Researcher: Start with the surface the binder covers. The target is a DUF1801 domain-containing protein from Microbacteriaceae, and the binder is a small helical protein of 91 residues.

Target sequence: MAKPVDVSGTLDELDHPLRADIDEVRALVMGINPDISEQWKWNAPTFSYGGDYLFTFHLRPTDYLHLVVHHPDAPSVASELLEGDYKDGRRMIFLRGHDDVQARRDELERVIRELVRRTRER
Starting binder sequence: MSEEEEYERFVKPVVKALEKVGLSKEDVESLVVFPVDVTDIIEELIEGNEEEARRILKALLEYLSEEKGIELDEDAIFEELVRIAAEIKAQ

What does the covered surface look like?

Modeller: It mixes strands and loops. The target's K41, Y53, T56, F57, V68 and M92 lie in strands; W42, N43, H58, R60, H70, Y86, K87, D88 and R90 lie in loops. So the binder faces aromatic rings, a greasy patch and several positive charges, R60 above all.

The starting binder answers with acids. On helix 3, D40 hydrogen-bonds to the target's H58, while E43, E44 and E47 form salt bridges with R60. On helix 4, A59, E62, Y63 and E67 lie against W42, and E66 pairs with K41. These structures, and every verdict on binding that follows, come from a computed interface score, not a measurement.

Researcher: The first candidate is D40M/E62Q. The binder's D40 touches the target's H58 and R60, and E62 rests on W42. Will the target be bound less tightly after D40M/E62Q?

Modeller: Yes, much less tightly, by prediction, so the starting design remains the incumbent. The model settles on no reliable placement, so new contacts can't be read. Both mutations remove a negative charge facing a basic surface, which may be the reason.

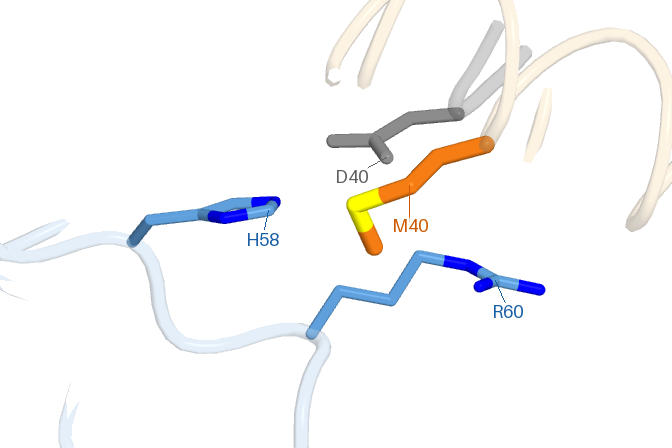
Binder D40M modelled onto the earlier design's pose, with the old side chain gray, the new one orange, and the target's H58 and R60 blue. Throughout, dashed lines are the polar contacts of just the one model drawn; the text goes by what most predictions agree on, which may be fewer bonds.

Researcher: Next, E47I/A59D. E47 bridges to the target's R60, and the small A59 sits against W42 and N43. Does the E47I/A59D variant hold on to the target more tightly?

Modeller: Seemingly not; its predicted grip loosens, and the incumbent stays. The new side chains have no dependable position. Isoleucine can't pair with the charge on R60, a likely cost, though A59D may share the blame.

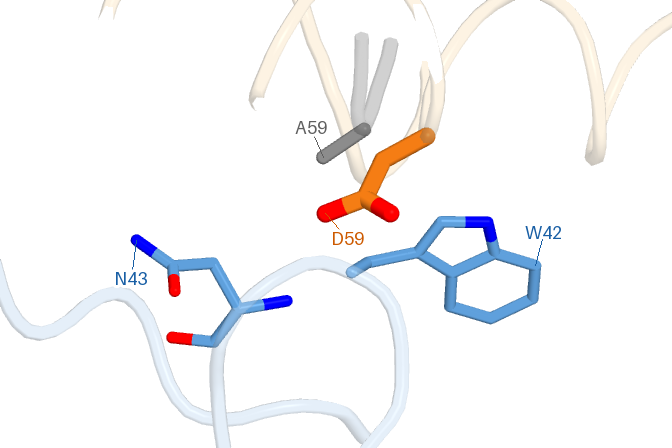
Binder A59D beside the target's W42 and N43.

Researcher: Now E43A/R55H/I56V. E43 bridges to R60 of the target. R55 lies against N43 and hydrogen-bonds to it through its backbone, and I56 only grazes N43. Describe the binding consequence of the E43A/R55H/I56V variant.

Modeller: Decline, as predicted, and nothing is carried forward. Its contacts are too uncertain to interpret. Alanine has no charge to offer R60, so the E43 change is a plausible contributor, but the three mutations can't be separated.

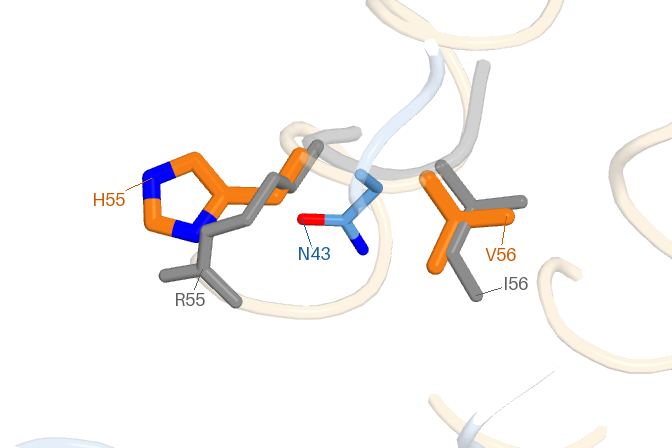
Binder R55H and I56V near the target's N43.

Researcher: Then P35R/E62S. P35, in the loop before helix 3, makes slight contact with the target's R90; E62 rests on W42. Will the target be bound less tightly after P35R/E62S?

Modeller: Yes, far less tightly, the model expects. The incumbent is unchanged, and the candidate's pose is too unsure to show what replaces the old contacts. Serine, like the earlier glutamine at 62, lacks glutamate's negative charge, which may matter beside the target's K41 and W42.

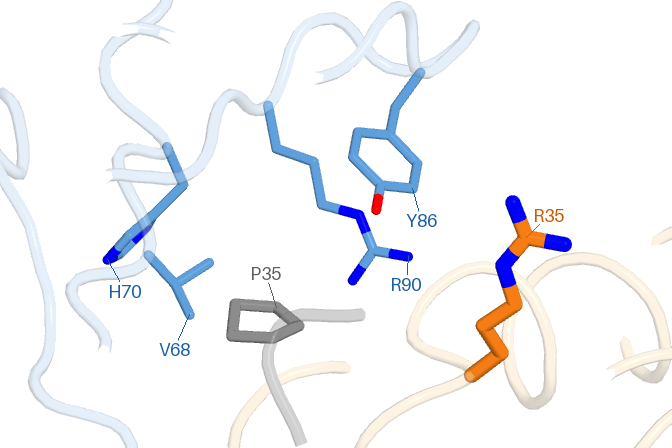
Binder P35R modelled onto the earlier design's pose, near the target's V68, H70, Y86 and R90.

Researcher: V33N/V36R/E66F comes next. V33 lies against the target's D88 and hydrogen-bonds to R90 through its backbone. V36 lightly touches H58, and E66 bridges to K41. Does this variant hold on to the target more tightly?

Modeller: Seemingly not; the predicted loss is large, and the incumbent stands. No trustworthy contacts emerge. Phenylalanine gives K41 no polar partner, one possible cause among three mutations.

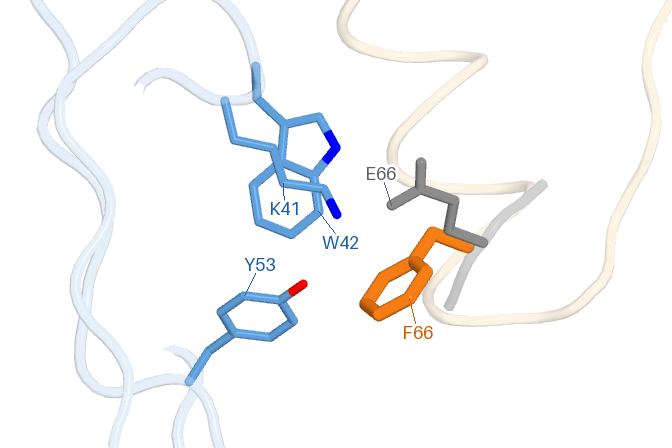
Binder E66F modelled onto the earlier design's pose, near the target's K41, W42 and Y53.

Researcher: Position 66 returns in F34Y/E66Q/E67M. F34 barely reaches the target's R90, E66 bridges to K41, and E67 lies on W42 and Y53. What is the binding consequence?

Modeller: None: the predicted strength is about the same, so the incumbent is kept. Here the pose is readable. Y34 still grazes R90, Q66 hydrogen-bonds to K41, and M67 still covers W42 and Y53. Around them, D40 and E62 gain salt bridges to R60 and K41, while E47 loses its own to R60. Glutamine is uncharged but polar, which may be why K41 keeps a partner.

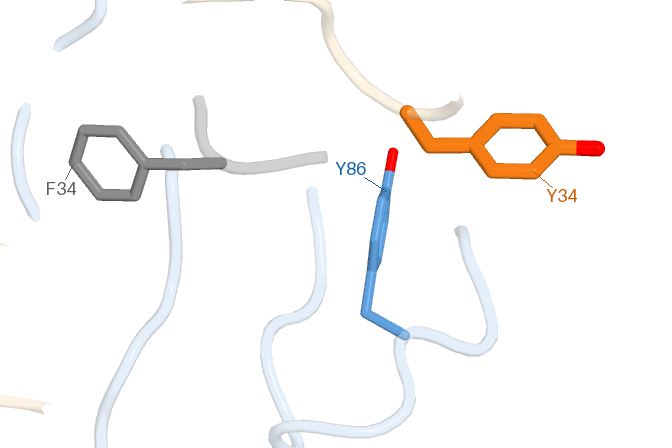
Binder F34Y near the target's Y86, with the old binder laid onto the new pose.

Researcher: The following candidate is V33D/D40H/Y63M. V33 touches D88 and R90 of the target, D40 touches H58 and R60, and Y63 lies on W42. Will the target be bound less tightly after these mutations?

Modeller: Yes, much less tightly, according to the prediction. The incumbent remains, and the candidate's contacts can't be resolved. Histidine lacks the firm negative charge that aspartate presents to R60, a plausible part of the loss.

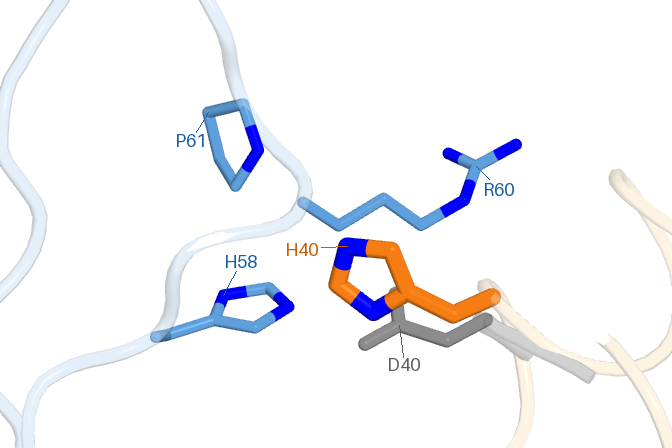
Binder D40H modelled onto the earlier design's pose, near the target's H58, R60 and P61.

Researcher: What about E43W/R55A/E62F? E43 bridges to the target's R60, R55 contacts N43, and E62 rests on W42. Does that variant hold on more tightly?

Modeller: Seemingly not; its modelled grip weakens greatly, leaving the incumbent in place. The interface is again too uncertain to read. Two acids give way to uncharged aromatics on a surface rich in positive charge, which probably hurts, though R55A can't be excluded.

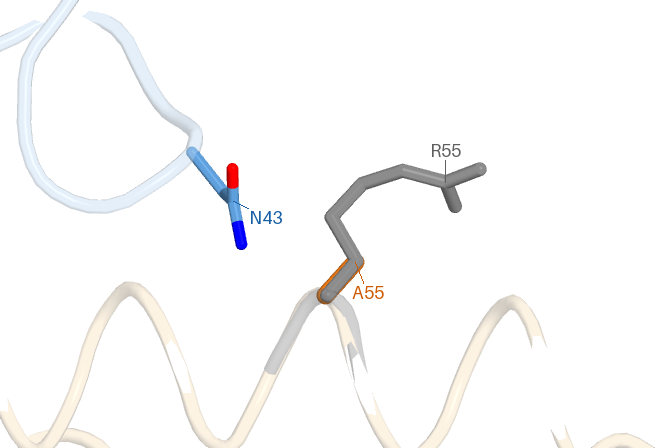
Binder R55A modelled onto the earlier design's pose, near the target's N43.

Researcher: Take D40N/E43K. D40 hydrogen-bonds to H58 of the target and lies on R60; E43 bridges to R60. A verdict on the consequence?

Modeller: Decline, by prediction, so neither mutation is kept. The replacement contacts are unclear. Asparagine is neutral, and lysine would set a positive charge near the positive R60, so lost attraction is a reasonable inference.

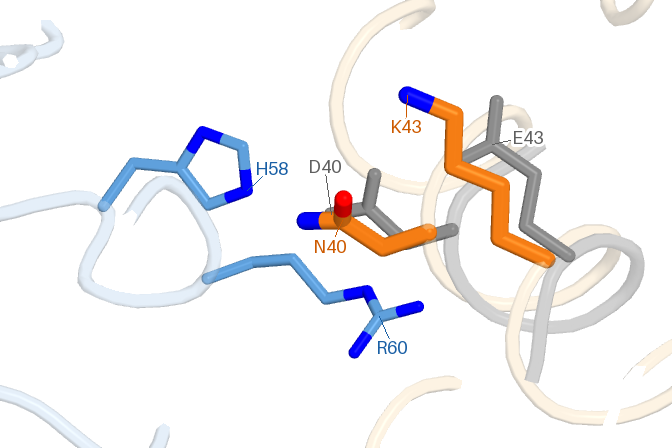
Binder D40N and E43K near the target's H58 and R60.

Researcher: And P35F/D40K/E44D? P35 grazes the target's R90, D40 contacts H58 and R60, and E44 both lies on R60 and bridges to it. Is the target bound less tightly?

Modeller: Yes, less tightly in the prediction, and the incumbent holds. No firm contacts can be assigned. D40K reverses the charge facing R60, which may weigh most, but the candidate doesn't isolate it.

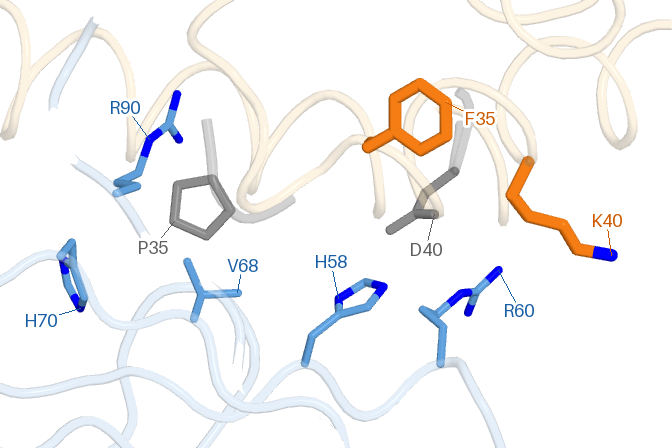
Binder D40K and P35F near the target's H58, R60, V68, H70 and R90.

Researcher: Next is R55I/E62D. R55 lies on the target's N43 with a backbone hydrogen bond, and E62 rests on W42. Does the R55I/E62D variant hold on to the target more tightly?

Modeller: Seemingly yes, so the model makes it the new incumbent, and both mutations are carried forward. I55 now only grazes N43, while D62 still rests on W42. Elsewhere, S30 gains a backbone hydrogen bond to R90, P35 reaches T56, and D40 adds a salt bridge to R60. Aspartate keeps the negative charge that glutamine, serine and phenylalanine lack at 62, which may help; the share owed to R55I is unknown.

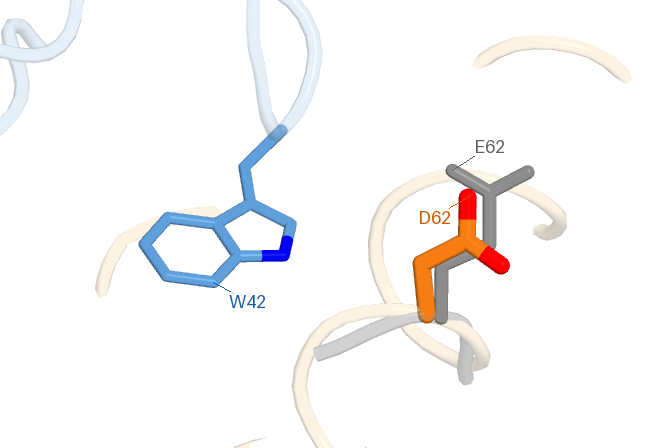
Binder E62D beside the target's W42.

Researcher: On that incumbent, consider L31M/V33S/F34G. L31 barely touches the target's R90, V33 now lies on Y86 and M92, and F34 on R90. What happens to binding?

Modeller: Improvement, and a large one by prediction. All three mutations join the incumbent. S33 keeps Y86 but not M92, G34 only brushes V68 and R90, and M31 has no lasting contact. In exchange, E29 and V32 gain backbone hydrogen bonds to R90 as S30 loses its own, and P35 reaches H70. Smaller side chains at 33 and 34 may let the loop settle closer, but the three changes aren't separated.

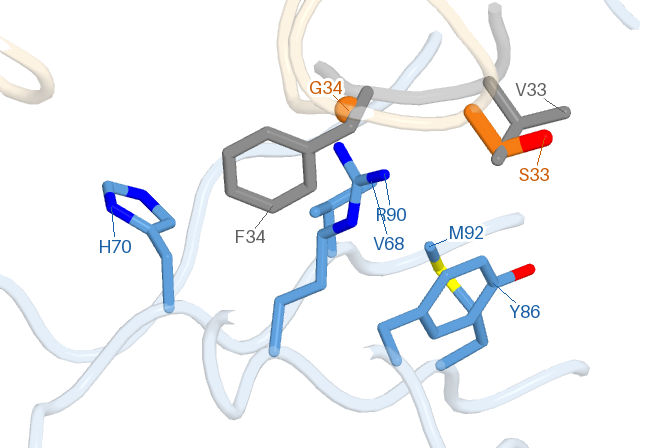
Binder V33S and F34G near the target's V68, H70, Y86, R90 and M92.

Researcher: Then E29R/S30I/E67M. E29 hydrogen-bonds to the target's R90 through its backbone, S30 skims D88 and R90, and E67 lies on W42 and Y53. Will the target be bound less tightly?

Modeller: Yes, less tightly, the prediction says, so the incumbent stays. M67 keeps W42 and Y53, but R29 and I30 make only glancing contacts. S33 gains hydrogen bonds to R90, while V32 loses its backbone bond there and P35 leaves H70. The binder's E26 also comes near the target's D88, like charge against like. Arginine at 29 places positive charge near R90, a possible cost.

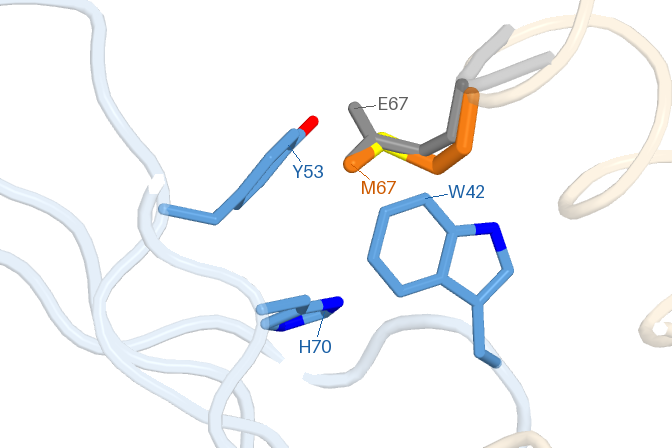
Binder E67M near the target's W42, Y53 and H70.

Researcher: E67M appears again in E3M/I56D/E67M. E3 touches nothing on the target, I56 grazes N43 and R60, and E67 lies on W42 and Y53. Does this variant hold on more tightly?

Modeller: Seemingly yes, in the model's estimate. It becomes the incumbent with all three mutations. D56 hydrogen-bonds to N43, and M67 covers H70 as well as W42 and Y53. E47 regains its bridge to R60, though P35 leaves H70 and E44 no longer lies against R60. Aspartate can offer polar N43 a hydrogen bond that isoleucine's side chain can't, a likely but unproven benefit.

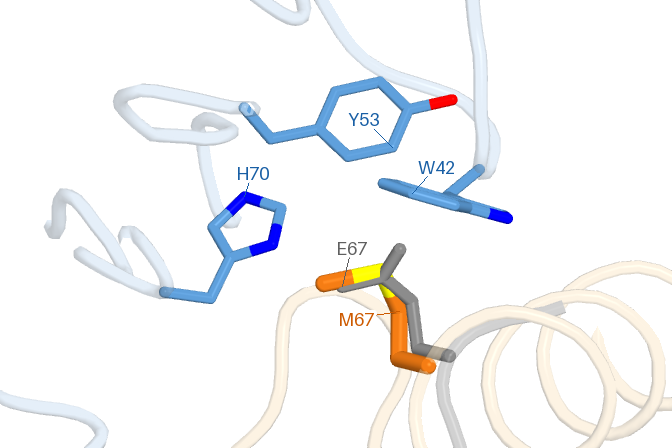
Binder E67M, here alongside E3M and I56D, near the target's W42, Y53 and H70.

Researcher: Now E29Q/P35L/E43R. E29 bonds to the target's R90 through its backbone, P35 lies on T56 and V68, and E43 bridges to R60. One word again?

Modeller: Decline, and a large one as predicted; the incumbent is unchanged. L35 keeps T56 and V68 and adds W42, yet Q29 and R43 lose steady contact. V32's backbone bond to R90 goes, as do S33's contact with Y86 and V36's with W42. Arginine at 43 would repel R60, a probable contributor.

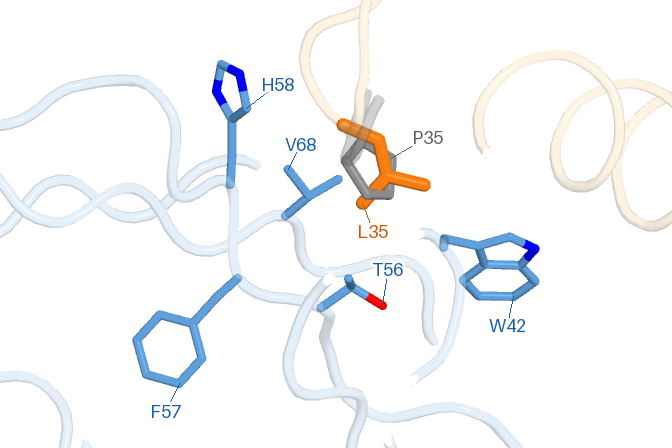
Binder P35L near the target's W42, T56, F57, H58 and V68.

Researcher: Consider A59L/Y63M. A59 sits on the target's W42, and Y63 lies on W42 and H70. Is the target bound less tightly?

Modeller: Yes, far less tightly by prediction, so the incumbent keeps A59 and Y63. L59 touches N43 as well as W42, but M63 loses H70. Leucine's extra bulk may crowd the site, and methionine lacks tyrosine's aromatic ring; which matters more is unresolved.

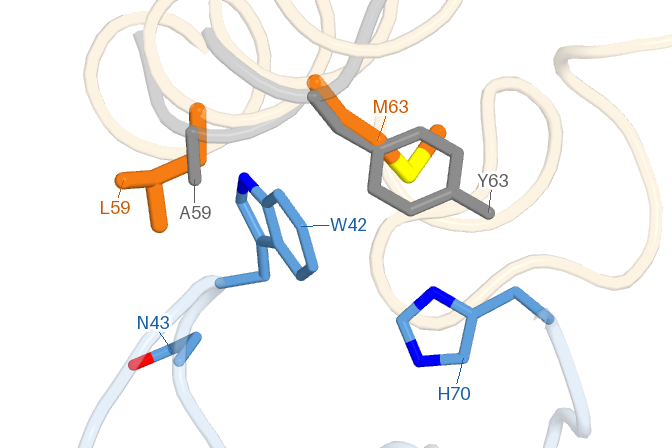
Binder A59L and Y63M near the target's W42, N43 and H70.

Researcher: What of E6R/E79S? Neither E6 nor E79 has a steady contact with the target. Does this variant hold on more tightly?

Modeller: Seemingly yes, the model predicts, and both mutations enter the incumbent. R6 and S79 still don't touch the target, so the contacts don't explain the gain.

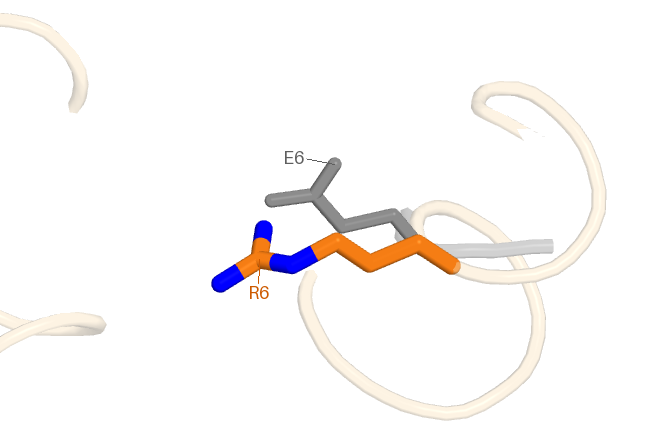
Binder E6R, with no target residue close enough to be drawn.

Researcher: Which design stands as the overall best?

Modeller: That E6R/E79S candidate, carrying all the mutations accepted before it. It is predicted to bind far better than the starting design, with a confidently modelled interface.

Final binder sequence: MSMEERYERFVKPVVKALEKVGLSKEDVESMVSGPVDVTDIIEELIEGNEEEARIDLKALLDYLSEMKGIELDEDAIFSELVRIAAEIKAQ

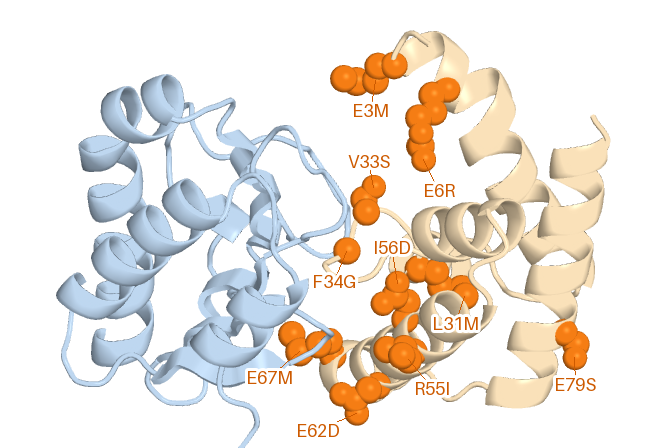
The whole final complex, with the target pale blue, the binder pale orange, and side chains that differ from the start shown as orange spheres.

Researcher: What does this target want from a binder?

Modeller: The predictions favor acids on helix 3. D40, E43, E44 and E47 all bridge to the target's R60, and D40 also bonds to H58. Every candidate that replaced D40 or E43 fared worse, whether the newcomer was neutral or positive, though always in company with other mutations. E44D and E47I also appeared only in weaker candidates.

On helix 4, W42 favors a small residue at 59, the aromatic Y63, and an acid at 62, where aspartate is the one replacement that advanced. M67 suits W42, Y53 and H70, but its candidates scored better, worse and level, so it decides nothing alone. Position 66 needs a polar partner for K41: glutamate serves, glutamine seems tolerable, and phenylalanine looks risky. D56 offers N43 a hydrogen bond.

In the loop, S33 and G34 belong to the largest predicted gain, alongside backbone bonds from E29 and V32 to R90. P35 is best left alone, since arginine, phenylalanine and leucine all came with losses.

Avoid positive charge facing R60, bulk at 59, and the loss of Y63's ring. These remain leanings: most mutations came in groups, and whether any of these designs truly binds is unknown.